# Side-chain replacements in a minibinder against a DUF433 protein

The surface covered by this binder combined helices and loops, with hydrophobic patches lying beside charged side chains. It belonged to a DUF433 domain-containing protein from Halonotius roseus, and the binder was a 71-residue design with three helices.

Target sequence: MVTIVETPDTLNGEPRIAETRIGVLDIAELVLDSGYTPADTADQLDLEVTAVYHALVYYHDHTEQMRELRRERSETEKILSQSAIQPPTHVQQSRSTLTNTSPASS

Starting binder: SIFNNLPLLYVKFRQQAEDLGPEGKELFKEFVIALYNLRHTPKDSPERKWWEDFFERVAKKLLKLIEEAAQ

A model of the two together, with the target as the first chain:
Amino acid sequence: MVTIVETPDTLNGEPRIAETRIGVLDIAELVLDSGYTPADTADQLDLEVTAVYHALVYYHDHTEQMRELRRERSETEKILSQSAIQPPTHVQQSRSTLTNTSPASS
Amino acid sequence: SIFNNLPLLYVKFRQQAEDLGPEGKELFKEFVIALYNLRHTPKDSPERKWWEDFFERVAKKLLKLIEEAAQ
Repeated sequence: MVTIVETPDTLNGEPRIAETRIGVLDIAELVLDSGYTPADTADQLDLEVTAVYHALVYYHDHTEQMRELRRERSETEKILSQSAIQPPTHVQQSRSTLTNTSPASS
Repeated sequence: SIFNNLPLLYVKFRQQAEDLGPEGKELFKEFVIALYNLRHTPKDSPERKWWEDFFERVAKKLLKLIEEAAQ
């Protein structure tokens, strides 16, 4: 028996396949966005194929919720990309050092 | 190679990272940062290889951590 659940302490409350940490949006991104078949998705994630289909049905039945989740993931990714993790300064500036002559923008 | 199945790796790492506690969550954040920068760093830029190397190191650490936790 496959159910879709939302619990606050797992996957930040995202809809997921019960007893797993595999979200509905995760399944949608593989099957709908990346072209994996439902069968291959089930095999790769160690799921019954019926669980994959339940997630896809849930996705299509909750389109506004799914759009919001996609937006939130995109915003999180963008914010994280502004982190302190950067290539060493000598790597970043190697090609542009000769074109910048002043700290003040000219 | 590790770059051939990025959508699948993302899902696997996201699913597993919360089970691995703070270390897994931190490595997953690094993985996301690496993916974002690979998408936004031109292949002919001086920093591209650095991001590729960083991504590979993070992905290998995550895979190792996940495999050890599955024991």

All structures and binding changes here were computed, not measured. Every replacement was made in the binder, and each variant was compared with the current lead, initially the starting design.

## P7->I + E18->R + Y36->I

Binder P7 rested on target S34, E18 hydrogen-bonded to the backbone of target L11, and binder Y36 lay against target E77 and S81. Predicted affinity for this variant went down. No reliable bound structure emerged, so the charge reversal and the two lost rings all remained possible causes.

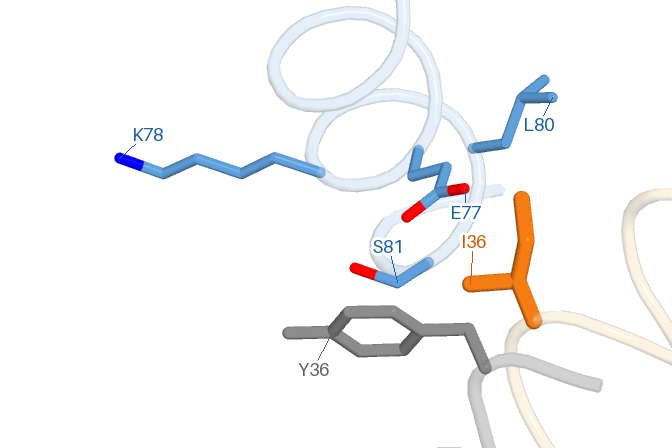
Binder Y36->I beside target E77, K78, L80 and S81, with the old side chain gray, the new one orange and target residues blue. Dashes in these pictures mark polar contacts in a single prediction; the text follows the consensus of the predictions, so the two can differ.

## V11->L + E18->T + I33->A

V11 touched target D26, L30 and L45, E18 met target L11, and I33 met target L80. These replacements left predicted affinity about unchanged. The leucine kept target D26 and L45, while the threonine and alanine only grazed the target. Binder R14 lost its salt bridge to target E14 but gained a hydrogen bond to the backbone of target R21, perhaps partly compensating.

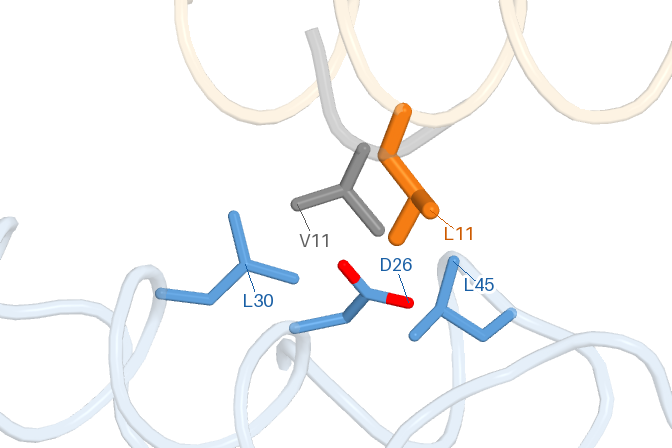
Binder V11->L with target D26, L30 and L45.

## V32->A + I33->V + R39->K

V32 and I33 shared target L80, V32 also touched target E77, and R39 formed a salt bridge with that glutamate. Computationally, the variant bound comparably to the current lead. The salt bridge disappeared, but A32 kept target L80 and V33 reached target L80, S83 and I85, suggesting room for smaller hydrophobic residues.

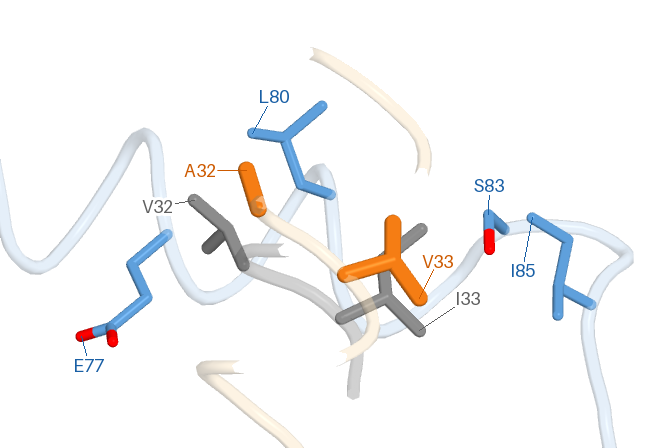
Binder I33->V and V32->A near target E77, L80, S83 and I85.

## L8->Q + Y36->F

L8 nestled among target L30, Y36 and Q44, while the binder's own Y36 faced target E77 and S81. This variant was a weaker predicted binder, and its placement was uncertain. A polar amide may have suited the largely hydrophobic patch poorly, though losing the tyrosine hydroxyl could also have mattered.

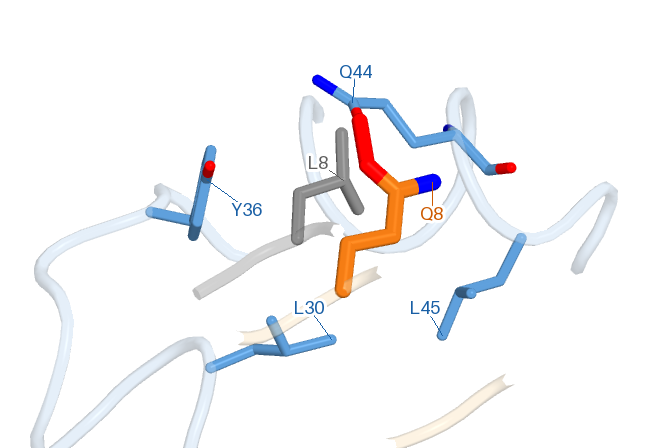
Binder L8->Q among target L30, Y36, Q44 and L45.

## L8->E + E30->R + N37->Y

Alongside L8 in its patch, E30 contacted target I85 and N37 brushed target S81. Together, the replacements weakened the modelled interaction and left no dependable complex. Burying a charge is generally costly, which made E8 a plausible but unproven cause.

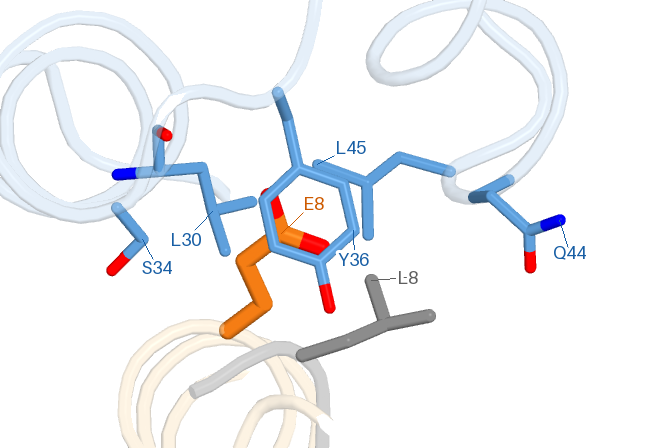
Binder L8->E, overlaid on the earlier design's pose, with target L30, Y36, Q44 and L45.

## R14->K + D19->S + I33->F

R14 formed salt bridges with target E14 and D26, D19 paired with target R21, and I33 touched target L80. Predicted affinity fell, with no convincing binding arrangement. Lysine cannot reproduce arginine's broad hydrogen-bonding group and serine carries no charge, so the salt bridges may have suffered.

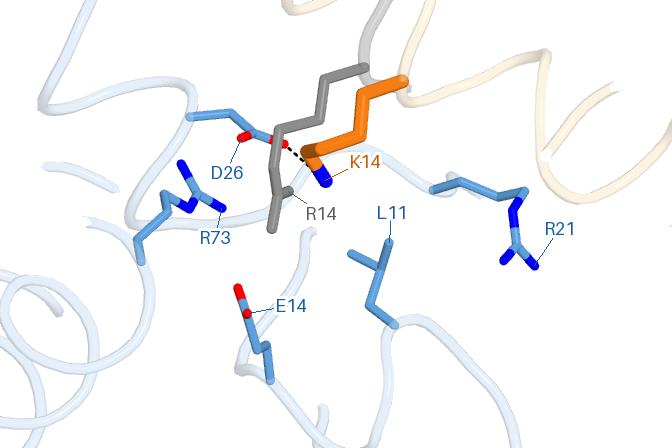
Binder R14->K near target E14, R21, D26 and R73.

## P7->L + L8->F + I33->L

P7 met target S34, L8 occupied the patch around target L30, and I33 met target L80. The combination lowered computed affinity, and the binder found no well-defined position. All three new residues were hydrophobic, hinting that shape mattered as well as greasiness.

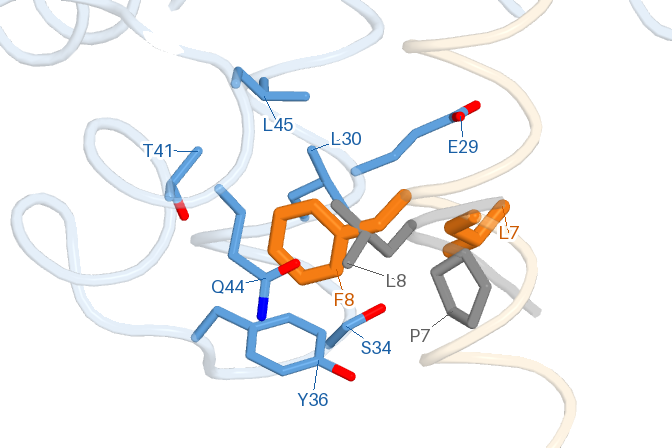
Binder L8->F and P7->L beside target L30, S34, Y36 and L45.

## D19->E + K29->P + W50->M

D19 paired with target R21, K29 touched target L80, and W50 spread across target Q86, P87 and P88. Computationally, this variant bound less favorably than the current lead and lacked a trustworthy placement. Proline may have disrupted the second helix, and methionine offered the target's prolines no flat ring.

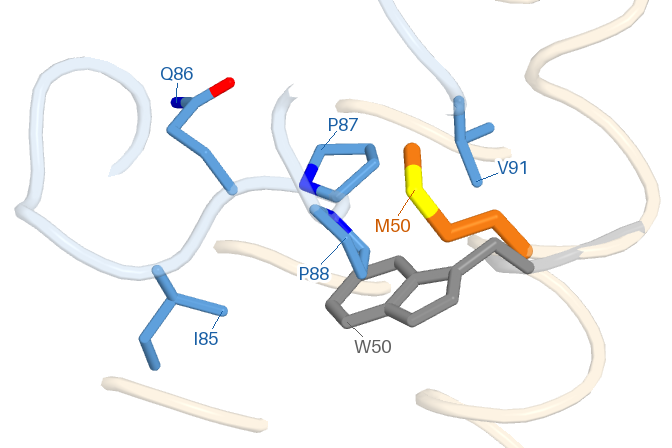
Binder W50->M, overlaid on the earlier design's pose, with target I85, Q86, P87 and P88.

## Q15->W + P46->E + W51->I

Q15 contacted target R21 and I22, P46 met target R95, and W51 covered target I85, Q86 and P87. The variant was expected to bind more weakly. W15 kept only target R21, E46 and I51 made no lasting contact, and binder E47 lost target P87. The third helix's loosened hold was a likely reason.

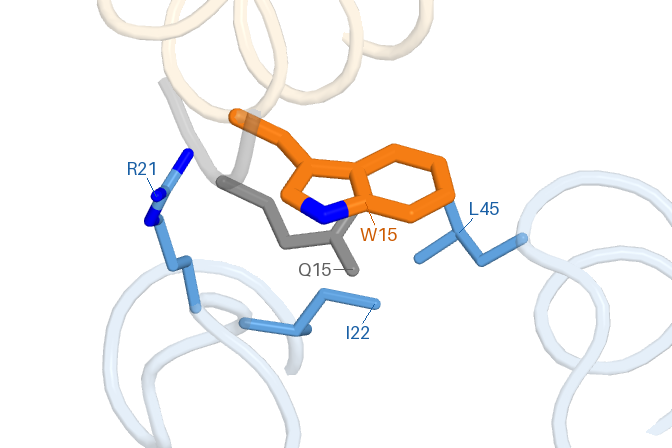
Binder Q15->W with target R21, I22 and L45.

## Q15->A + P42->E

Q15 lay against target R21 and I22, whereas P42, in a loop, had no persistent partner. This pair greatly strengthened the predicted interaction and became the current lead. A15 retained target R21, binder L8 added target L45, and E42 stayed out of contact. Alanine may have let the first helix settle better, but these modest changes did not explain so large a gain.

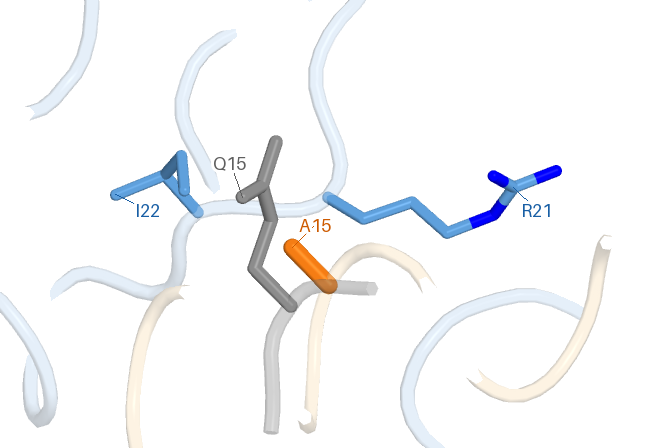
Binder Q15->A beside target R21 and I22.

## E30->R + I33->R + N37->D

E30 touched target I85, I33 touched target L80, and N37 now hydrogen-bonded to target R95. Predicted affinity dropped. R30 kept its partner and R33 formed hydrogen bonds to target S81, S83 and I85, but D37 lost target R95. The new bonds may not have repaid the cost of placing charge against a hydrophobic surface.

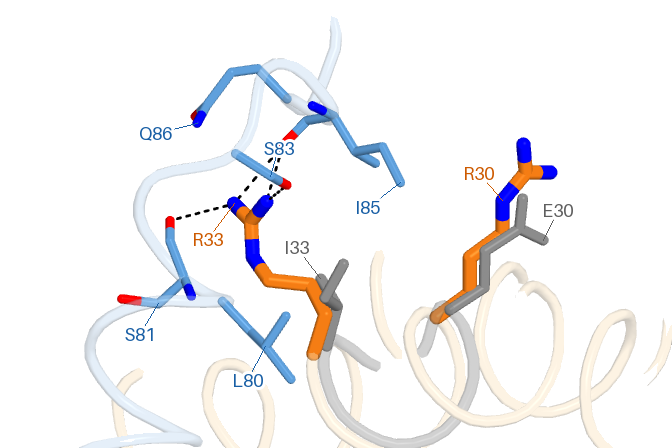
Binder I33->R and E30->R near target L80, S81, S83 and I85.

## L8->I + N37->Q + R39->K

L8 contacted target L30, Y36, Q44 and L45, N37 bonded to target R95, and R39 paired with target E77. These replacements kept modelled affinity roughly level. I8 held every partner except target L45, Q37 preserved the hydrogen bond, and K39 lost the salt bridge. Isoleucine's similar size and chemistry probably suited the patch.

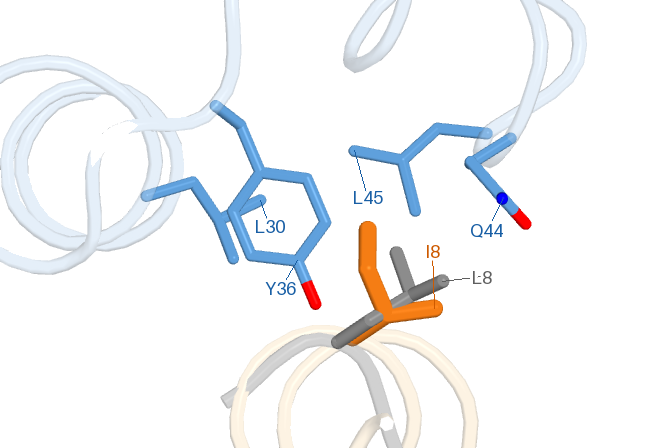
Binder L8->I among target L30, Y36, Q44 and L45.

## R39->K + K64->R

R39 paired with target E77, while K64 had no regular partner. Computationally, the variant bound about as well as the current lead. K39 merely skimmed target S96, and R64 made no stable contact. As in the earlier K39 variants, the salt bridge appeared dispensable.

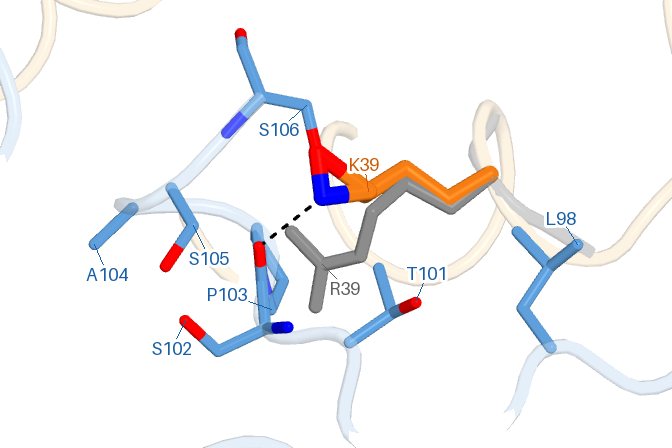
Binder R39->K with the target's tail, including L98, T101 and S102.

## N37->W + E47->V + E56->I

N37 hydrogen-bonded to target R95, E47 formed a salt bridge with that arginine and touched target P87 and Q92, and E56 had no consistent partner. The variant was a stronger predicted binder and became the current lead. W37 settled on target S81, V47 met target V91 and Q92, and binder P46 gained target S94, while I56 stayed off the interface. The new packing may have outweighed the lost polar bonds.

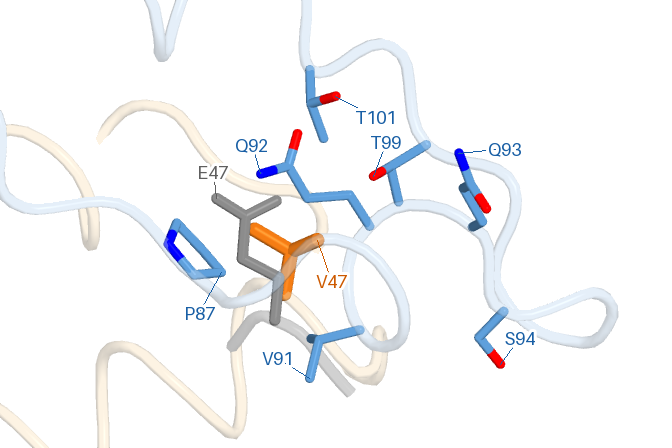
Binder E47->V near target P87, V91, Q92 and S94.

## P7->V + I33->L + Y36->F

P7 rested on target S34, I33 on target L80, and binder Y36 on target K78 and S81. The trio weakened the computed interaction. V7 shifted to target E29 and L30, L33 traded target L80 for S81, S83 and I85, and F36 met target E77 and S81. Both helices may have sat less well, though no single cause was isolated.

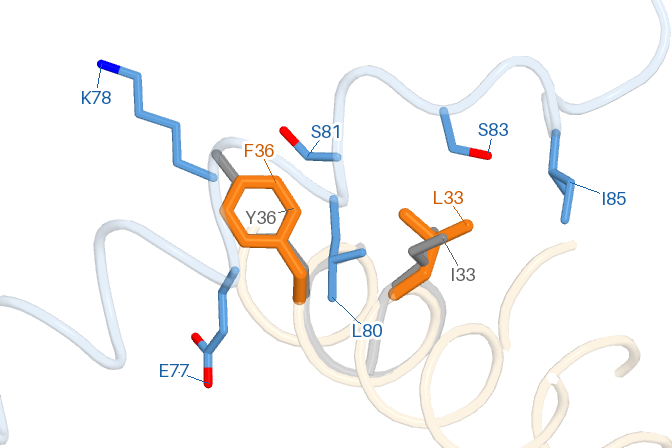
Binder I33->L and Y36->F with target E77, K78, L80, S81 and I85.

## Y10->K + V11->E + F54->W

Y10 lay on target R73, V11 on target D26, L30 and L45, and F54 on target I85. Predicted affinity fell sharply, and no credible complex remained. Repulsion was a reasonable suspect, since the variant put lysine beside an arginine and glutamate beside an aspartate and two leucines.

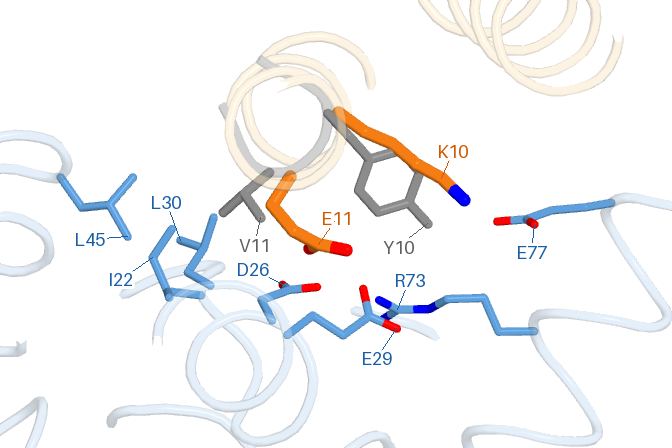
Binder V11->E and Y10->K, overlaid on the earlier design's pose, with target D26, L30, L45 and R73.

## A17->V + K29->E + H40->R

A17 and H40 had no sustained contacts, and K29 by now only grazed target L80. These replacements raised predicted affinity and were kept. E29 packed against target L80, while V17 and R40 still had no steady partners. Binder A15 gained a backbone hydrogen bond to target R21, and E18 gained packing on target T10 and L11, suggesting a partly indirect benefit.

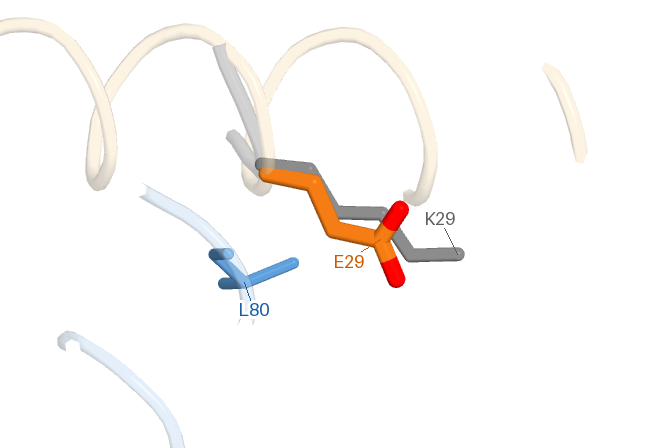
Binder K29->E beside target L80.

## What this target wants from a binder

That last variant was the best overall, with a confidently modelled interface and far stronger predicted binding than the start. It carried Q15->A + P42->E, N37->W + E47->V + E56->I, and A17->V + K29->E + H40->R, whose individual contributions were never separated.

Final binder: SIFNNLPLLYVKFRAQVEDLGPEGKELFEEFVIALYWLRRTEKDSPVRKWWEDFFIRVAKKLLKLIEEAAQ

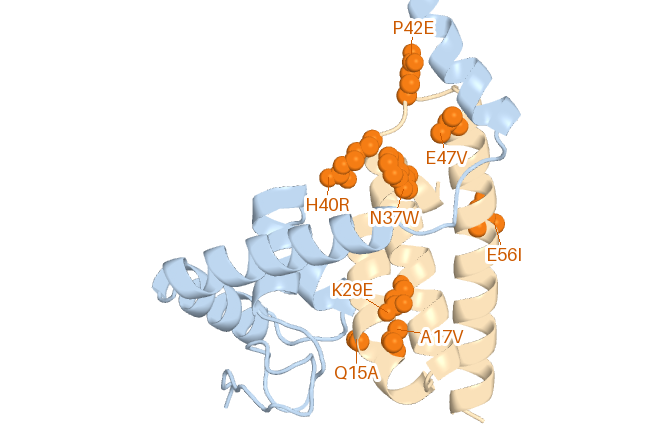
The final complex, with the target pale blue, the binder pale orange and side chains differing from the start as orange spheres.

On the binder's first helix, the predictions favored aliphatic residues at 8 and 11 against target L30 and L45, and alanine at 15 beside target R21. Around them, binder R14 paired with target E14 and D26, and binder E18 and D19 with target R21.

On the second helix, they favored compact hydrophobic residues at 32 and 33 against target L80, with binder Y36 and W37 over target S81. On the third, binder W50, W51 and F54 covered the target's I85 to P88 loop, and V47 met target V91. Binder position 39 tolerated lysine.

Changes to avoid, judging from combined replacements, included polar or aromatic residues at binder position 8, charge at 11 or 33, and proline within the second helix. Every variant that replaced binder P7, Y36, W50 or W51 was also predicted to bind more weakly.